Reviewing a nanobody interface with an sce7726 family protein

The site on this sce7726 family protein from Enterobacterales poses a problem of mixed chemistry. It is largely helical and rich in lysines, with valine, isoleucine, tyrosine and glutamate among them. A binder has to cover greasy patches while leaving the neighbouring charges either paired or open to water. Every structure and binding outcome here comes from prediction, and none from measurement.

Target sequence: MDELSFKLKIANYFNETPDKIINFEYPFDYNKRRCDVLIVENDSVTAIEIKSNIDKLTNLKEQLFSYYQAFNTVYVACGDKHINEIKRIKGRFGIIYINNNEIKIVRKAKLKKTLNTRMILDMLDKTSLEKVIGIKMPTKQELIELILITYSQTEIQKIYYKTLKNKLSPIHKIFLKEKGKHITQEDIALLTLKSTRLSIN

Starting nanobody (VHH): QVQLVQSGGGLVQAGGSLRLSCAASVRTLHKYDVGWYRQAPGKQRELVADIIGVGITSYADSGKGRFTISRDNAKNTVYLQMNRLKPEDTAVYYCHAESLSDPDDSAWGQGTQVTVSS

Predicted starting complex, target first:
């Protein structure tokens, strides 16, 4: 089972609630990593790392440490090849087991309430940060520093959830309007690609 | 705890404009999630527009392109500018503020009637 097959099953599993915004390949960790699956809710963000049968687990611990900085709940999704090894790894992450017939949560993620404020602000685009603080600055870093001294930890996390939701909502609405009974590869591509029409916002 | 006082509203012909105001008791209104909601008779209260930070805005489809939410920090006031009004916009409009740091610090405004005639 390849990564696309995992994404299709995950998207179908979470498709039943329209208040959960799903996105794929979202950059984080100062653009050094991409989140395979991102799920945005009102007051939390979930990330899912996909470990396909061809993937190695050698860097998983380091990857998860980066995930914990930006996301409230973190899951590792895997199939038969990796499930037993991943279950033996301790940590905050939950485990989603996926095969051809089913998808199920075999270990629940531990909620992380406190996120890295600098990292989550970096995940927002410069235009959004300008609207948060009401000032234009030459660099994104300057805007982040102003926000860090203006808002508390809790306030920054609320801004992060809302801003992500606002950014991803338009493409997610198109997905909900256009999807059929079964989610397709084109639906995954829509939720991954930045279209010219959506990028003007 | 935040307190909100609304003003504006009234009767207007279709195609007209109104501006609603929501004045807050706090000087730090930019630290609140502020929204405009509306409720027509027999319907659920629905979000129309909201603003967080100085200018992170979003809009419901029903008013998108016609309604603008904005903030005046000097007056501690949030506005809803409603243009090209339709009879379907007839409702009681409420502002709501919720502190970004304390969800128990929230309030509704008293409501104002907007009536759009043909």
């Amino acid at each position: 089972m390849d990564e696309l097959s995992f994404k299709l099953k995950i998207a179908n599993y979470f498709n039943e609630t329209p208040d959960k915004i799903i996105n794929f390949e979202y950059p984080f960790d100062y653009n050094k990593r991409r989140c395979d699956v991102l799920i945005v809710e009102n007051d939390s963000v979930t990330a899912i790392e996909i470990k396909s049968n061809i993937d190695k687990l050698t860097n998983l611990k380091e990857q998860l440490f980066s995930y914990y900085q930006a996301f409230n709940t973190v899951y590792v999704a895997c199939g038969d090849k990796h499930i037993n090894e991943i279950k033996r790894i301790k940590g905050r992450f939950g485990i989603i087991y996926i095969n051809n017939n089913e998808i199920k949560i075999v270990r629940k993620a531990k909620l992380k309430k406190t996120l890295n404020t600098r990292m989550i602000l970096d995940m927002l685009d410069k235009t959004s940060l300008e609207k948060v603080i009401g000032i234009k600055m030459p660099t994104k870093q300057e805007l982040i520093e102003l926000i860090l001294i203006t808002y508390s930890q809790t306030e920054i996390q609320k801004i992060y959830y809302k801003t992500l939701k606002n950014k991803l909502s338009p493409i997610h609405k198109i997905f909900l309007k256009e999807k059929g009974k079964h989610i397709t590869q084109e639906d995954i591509a829509l939720l991954t690609l930045k279209s010219t029409r959506l990028s003007i916002n | 705890q935040v307190q909100l006082v609304q003003s504006g509203g009234g009767l207007v012909q279709a195609g007209g404009s109104l501006r609603l105001s929501c004045a807050a008791s706090v000087r730090t209104l930019h630290k609140y999630d502020v929204g405009w909601y509306r409720q027509a008779p027999g319907k659920q209260r629905e979000l129309v527009a909201d603003i967080i930070g100085v200018g992170i805005t979003s809009y419901a489809d029903s008013g998108k392109g016609r309604f603008t939410i904005s903030r005046d920090n000097a007056k501690n006031t949030v506005y809803l500018q409603m243009n090209r009004l339709k009879p379907e916009d007839t409702a009681v409009y409420y502002c709501h503020a919720e502190s970004l740091s304390d969800p128990d610090d929230s309030a509704w405004g008293q409501g104002t009637q907007v009536t759009v005639s043909s």

Numbering runs sequentially along each chain, with no antibody scheme. The binder ends at position 118, so any higher number belongs to the target.

In the starting model, the binder's CDR1 meets the target around T150, Y151 and E155. CDR2 runs along target K131 to G134, forming backbone hydrogen bonds, and places I52 against I159 and K162. Binder D33 and D50 both pair with K162, while L100 and S101 of CDR3 rest on the helix carrying E155. This design is the initial running best.

The first variant changes K to Y at position 31 in CDR1 and V to W at position 54 in CDR2, and is predicted to be strongly destabilizing for binding. K31 has a salt bridge with target E155, a hydrogen bond to the backbone of T150 and contact with Y151. V54 lies against I133 and G134 while its backbone bonds to K131 and V132. The variant cannot be placed reliably on the target. Tyrosine cannot keep the salt bridge and tryptophan adds considerable bulk, so either could be responsible. Both are dropped.

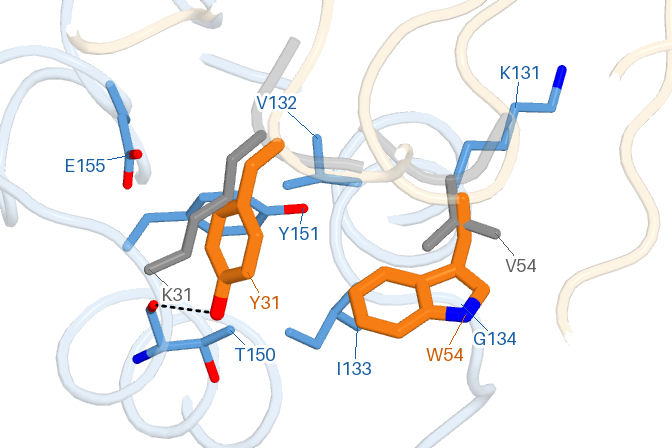
K to Y at position 31 and V to W at position 54 near target K131 to G134, T150, Y151 and E155, with old side chains gray, new ones orange and target residues blue. Each close-up shows one of several predicted models, with close polar atoms joined by dashes; a bond that most other predictions lack is treated as absent in the text.

Against the target, I to M at position 56 in CDR2 makes for a better predicted binder. Isoleucine touches target S128, K131 and V132. Methionine gives up S128, keeps the other two and reaches K162 and T163, although the backbone bond from binder V54 to K131 is lost. A longer, unbranched side chain seems able to span the two stretches of target. This variant becomes the running best.

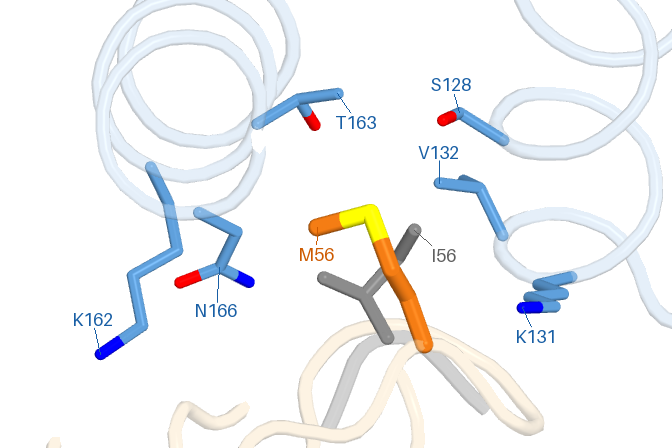
I to M at position 56 among target S128, K131, V132, K162, T163 and N166.

Carrying G to E at position 53 and S to D at position 58, both in CDR2, the binder is predicted to be far weaker than the running best. G53 only grazes target V132 and Y151, and S58 only grazes N166, yet the variant has no dependable placement. Glycine may allow a close approach or a loop shape that glutamate prevents, but the added charge at 58 could also matter. Neither mutation is kept.

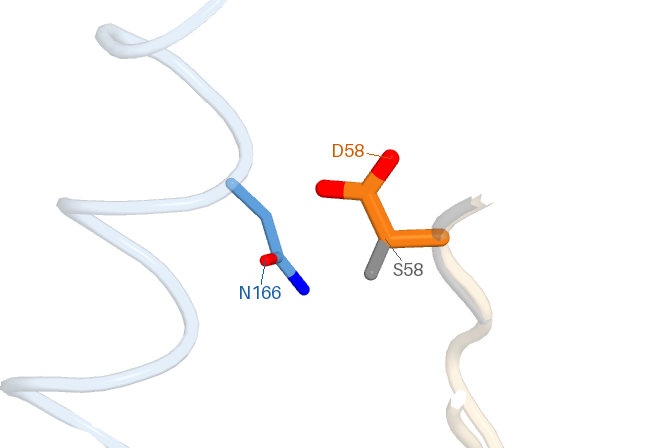
S to D at position 58 near target N166, with the variant laid onto the earlier design's pose.

The next variant changes L to Q at position 100 in CDR3, and the predicted verdict is a large loss of binding. Leucine sits against target E155, K158 and I159, where it can cover the isoleucine and the hydrocarbon stems of the charged residues. With glutamine, no convincing complex emerges. The two are similar in size, which suggests that this spot needs a nonpolar surface. L100 stays.

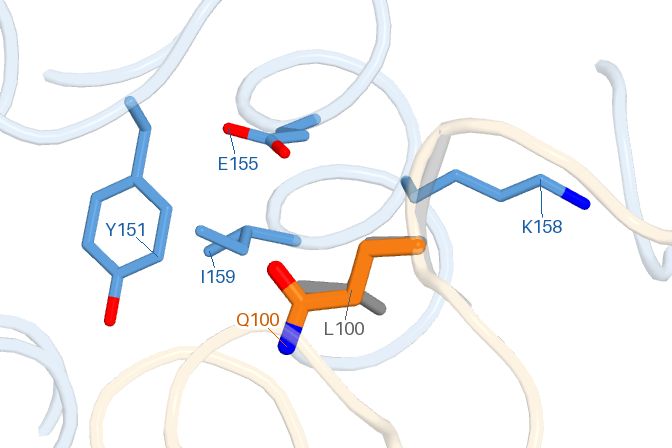
L to Q at position 100 near target Y151, E155, K158 and I159, with the variant laid onto the earlier design's pose.

Together, I to F at position 52 and G to R at position 53 make for a much worse predicted binder. I52 normally nestles against target I159 and K162, with G53 lightly touching the surface next door. The variant's position on the target is uncertain. Enlarging adjacent CDR2 residues may crowd the interface, and both variants that replace G53 fare badly, though neither tests it alone. The running best is unchanged.

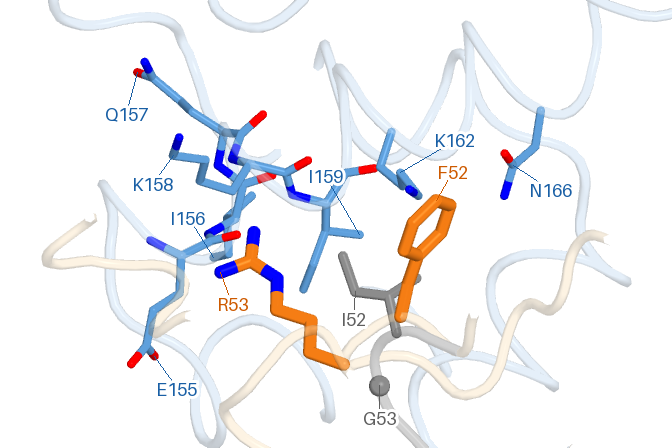
I to F at position 52 and G to R at position 53 near target E155 to I159, K162 and N166, with the variant laid onto the earlier design's pose.

With D to N at position 50 and G to L at position 55, the CDR2 variant is expected to bind about as well as the running best. N50 loses the salt bridge to target K162 and finds no lasting partner. L55 keeps its backbone bond to K131 and adds side-chain contact there. Elsewhere, binder D33 and L100 settle against K162 and V54 regains its bond to K131, while I52 loses I159. Gains may offset losses, but the D50 salt bridge appears dispensable in this setting. The pair is not carried forward.

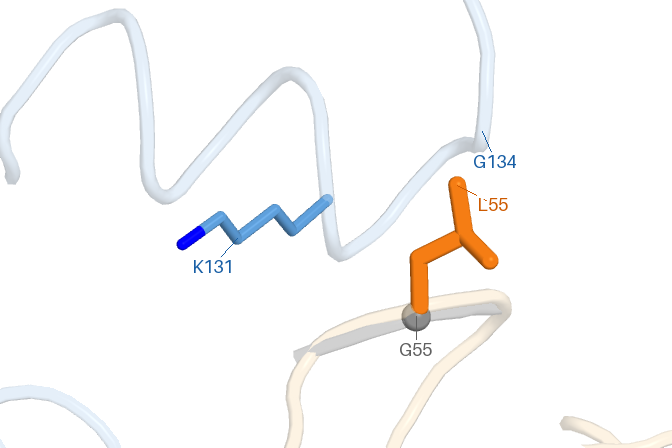
G to L at position 55 beside target K131 and G134.

Changing H to S at position 30 in CDR1 and M back to I at position 56 is predicted to be strongly destabilizing for binding. H30 leans on target Y151 and makes a backbone hydrogen bond to it, whereas serine hardly reaches it. I56 returns to S128, K131 and V132, giving up K162 and T163, and binder V54 recovers its bond to K131. The earlier comparison at 56 suggests that the reversion explains some of the loss, and uncovering Y151 plausibly adds to it. H30 and M56 remain.

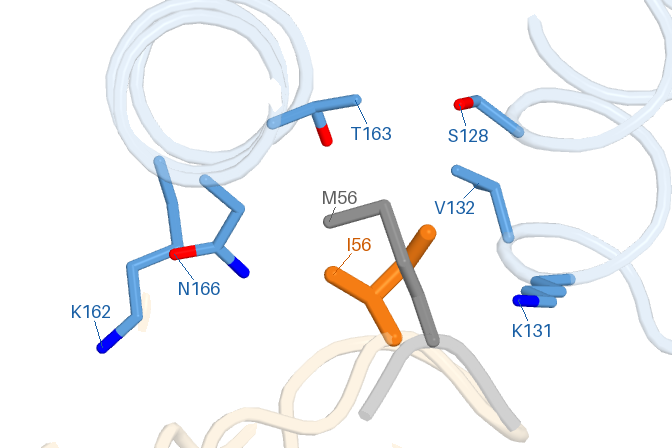
M to I at position 56 among target S128, K131, V132, K162, T163 and N166.

Against the target, D to E at position 33 in CDR1 with M to Y at position 56 makes for a better predicted binder. E33 preserves the salt bridge with target K162. Y56 lets go of K162 but covers S128, K131, V132, T163 and N166, and its backbone bonds to K131. Binder S101 also picks up T154. A broad ring with a polar tip seems well suited to this partly greasy, partly polar patch, though the longer acid may share the credit. Both mutations enter the running best.

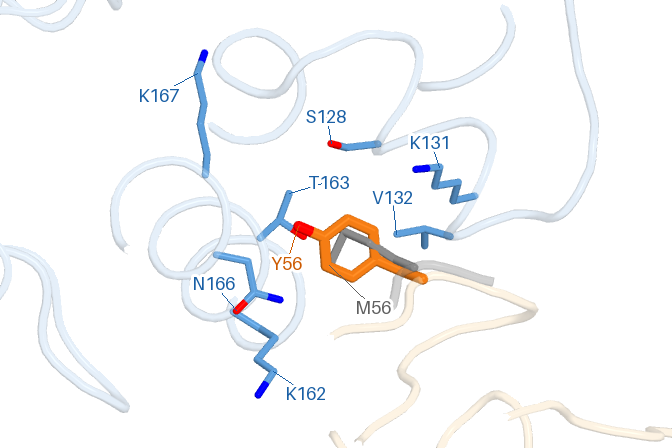
M to Y at position 56 among target S128, K131, V132, K162, T163, N166 and K167.

Carrying E to V at position 33 and D to P at position 50, the binder is predicted to be far weaker than the running best. Both salt bridges to target K162 disappear and the binder adopts a different pose, with V33 against L198 and P50 just brushing L198 and I200. Since the variant with N50 holds its ground, the likely trouble is leaving K162 without any acidic partner, although proline could also distort the binder's backbone. Both acids are retained.

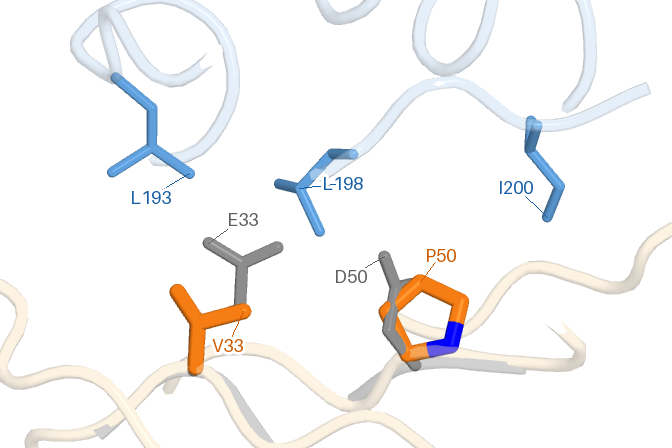
E to V at position 33 and D to P at position 50 near target L193, L198 and I200, with the old binder laid onto the new pose.

A variant changing D to S at position 104 in CDR3 is predicted to be stabilizing for binding. Neither residue makes a persistent contact with the target, so the contacts do not explain the gain. An effect on loop shape or overall charge is possible. S104 joins the running best.

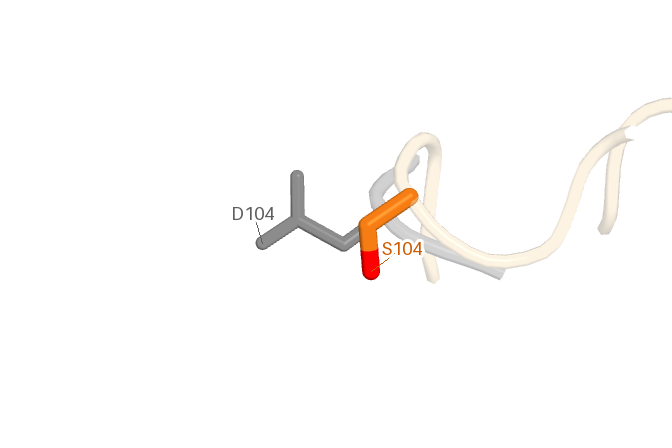
D to S at position 104, with no target residue close enough to be drawn.

Combining V to E at position 54 with S to T at position 101 makes for a much worse predicted binder. V54 lies against target I133 and G134 with a backbone bond to V132, while S101 in CDR3 sits on T154 and E155. No trustworthy arrangement is found for the variant. A charge beside I133 could be costly, as could an extra methyl group against the helix, and this pair cannot separate the two. Both are discarded.

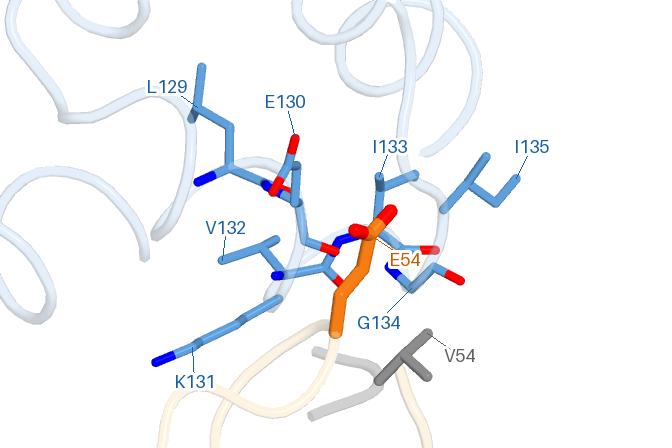
V to E at position 54 near target L129 to I135, with the variant laid onto the earlier design's pose.

With L to Y at position 100, the binder is expected to be far weaker than the running best. Tyrosine still meets target E155 and K158 but loses I159. Taken with the glutamine result, this suggests that the position needs a compact aliphatic group able to reach I159. L100 stays.

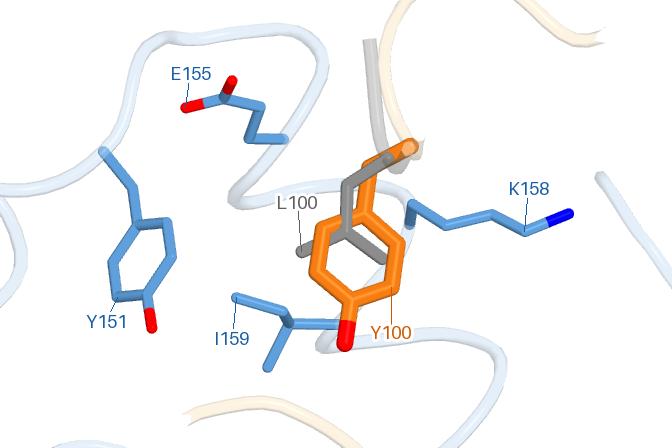
L to Y at position 100 beside target Y151, E155, K158 and I159.

Changing Y to R at position 56 is predicted to be strongly destabilizing for binding. Tyrosine spans the patch from target S128 and V132 to T163 and N166, whereas the arginine variant has no well-defined placement. Arginine has the length, but it brings positive charge near K131, K162 and K167, which plausibly explains why it fares worse than the neutral residues tried here. Y56 is kept.

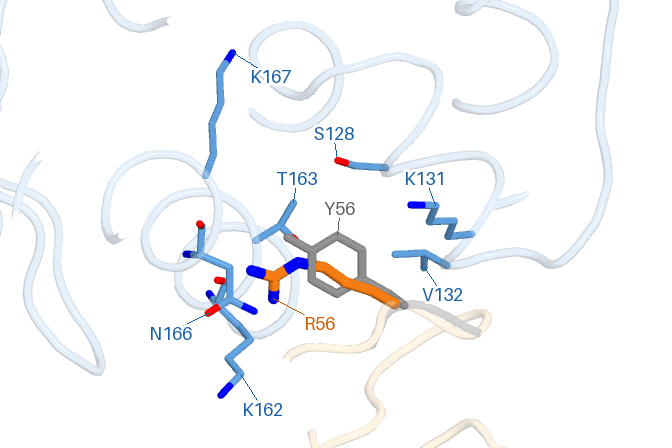
Y to R at position 56 near target S128, K131, V132, K162, T163, N166 and K167, with the variant laid onto the earlier design's pose.

Against the target, V to Q at position 54 with E to S at position 98 in CDR3 makes for a better predicted binder. Q54 keeps valine's backbone bond to target V132 and its contact with I133 and G134. S98 gives up a salt bridge with K158 and has no regular partner, and binder H30 loses its backbone bond to Y151. These contacts do not account for the improvement, and neither mutation can be credited alone. Both pass into the running best.

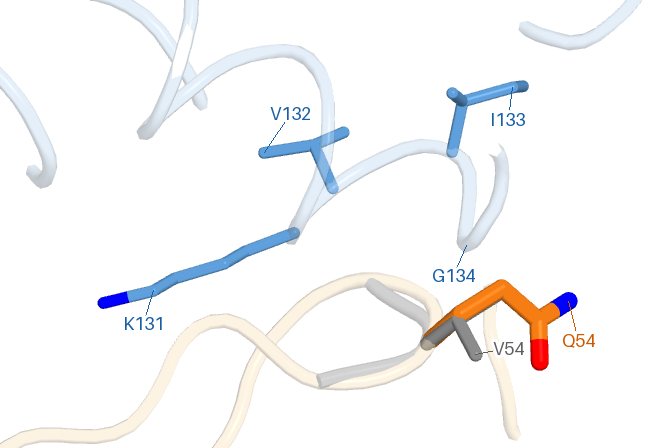
V to Q at position 54 beside target K131, V132, I133 and G134.

Carrying only S to T at position 101, the binder is predicted to be far weaker than the running best. Serine now rests on target E155 alone. Threonine adds T154, but neighbouring binder L100 loses I159, suggesting that the branched side chain nudges CDR3 out of place. This mutation could also account for the earlier loss when it was paired with E54, so that result says little about glutamate. S101 stays.

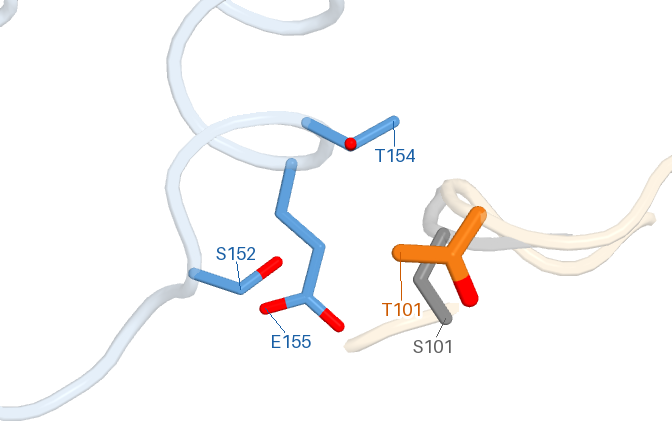
S to T at position 101 beside target S152, T154 and E155.

The variant changing I to E at position 52 is predicted to be severely destabilizing for binding. Isoleucine contacts target I159 and K162, and with glutamate the binder cannot be positioned with any certainty. Although a lysine is close, it already pairs with binder E33 and D50. Another acid probably offers little while removing nonpolar cover from I159. I52 is retained.

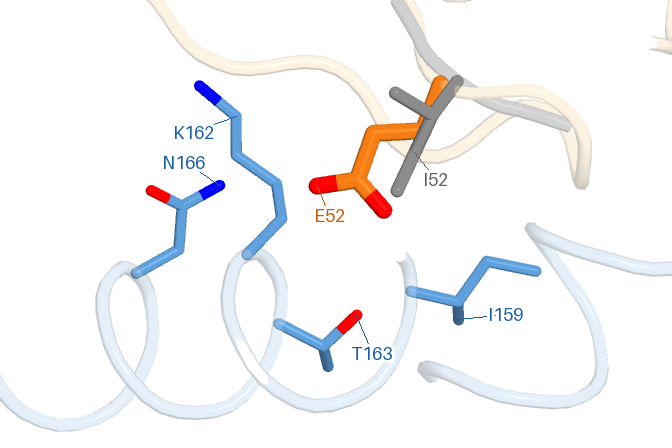
I to E at position 52 near target I159, K162, T163 and N166, with the variant laid onto the earlier design's pose.

Against the target, Q to Y at position 54 leaves predicted binding essentially unchanged. Tyrosine keeps the backbone bond to target V132 and the contact with I133 and G134, and also leans on V132. Binder H30 regains its bond to Y151. The position seems to accept quite different side chains, perhaps because its hydrogen bond comes from the backbone. That casts more suspicion on Y31 in the first variant, though tryptophan is larger than tyrosine and was never tested alone. Q54 stays.

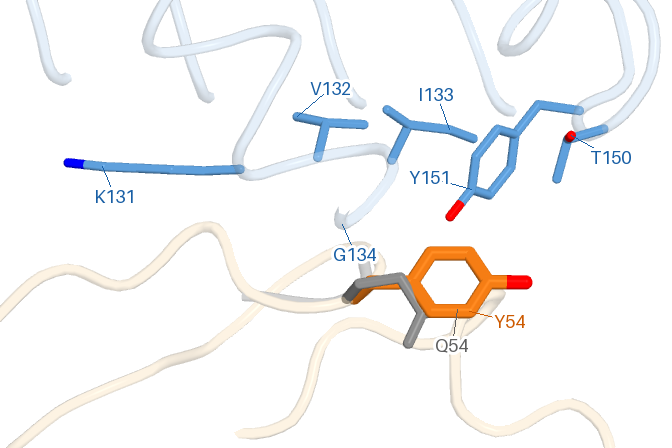
Q to Y at position 54 near target K131 to G134, T150 and Y151.

The best design overall carries D to E at position 33, V to Q at 54, I to Y at 56, E to S at 98 and D to S at 104. It is predicted to bind far better than the starting nanobody, with a confidently modelled interface.

Final sequence: QVQLVQSGGGLVQAGGSLRLSCAASVRTLHKYEVGWYRQAPGKQRELVADIIGQGYTSYADSGKGRFTISRDNAKNTVYLQMNRLKPEDTAVYYCHASSLSDPSDSAWGQGTQVTVSS

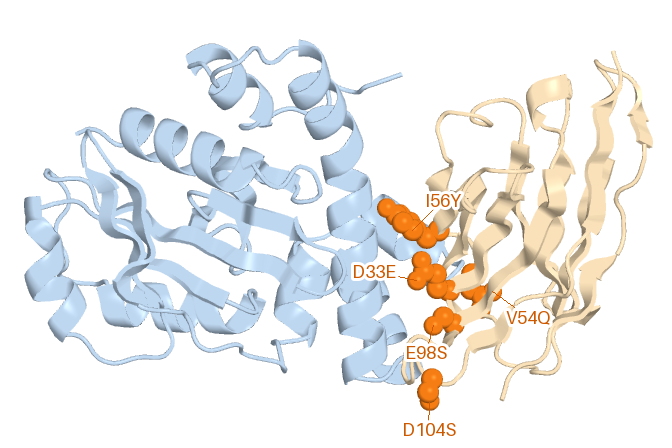
The whole final complex, with the target pale blue, the binder pale orange and the side chains that differ from the start as orange spheres.

For this target, the predictions favor aliphatic cover of I159 from binder I52 and L100, with a small serine beside them at 101. They favor a large neutral residue at 56, with tyrosine in the best design, bridging target K131 and V132 to T163 and N166. Target K162 appears to want at least one acidic partner, supplied by binder 33 and 50. CDR2 backbone bonds to target K131 and V132 persist in the best design, and position 54 accommodates valine, glutamine or tyrosine. Binder H30 and K31, against target Y151 and E155, are worth preserving along with G53, though the evidence for all three comes from paired mutations.

The predictions argue against an acid at binder 52, a positive charge at 56, glutamine or tyrosine at 100, threonine at 101, and losing both acids at K162. They also give no reason to add acids simply because the site is rich in lysines: the best design has serine in place of acids at 98 and 104.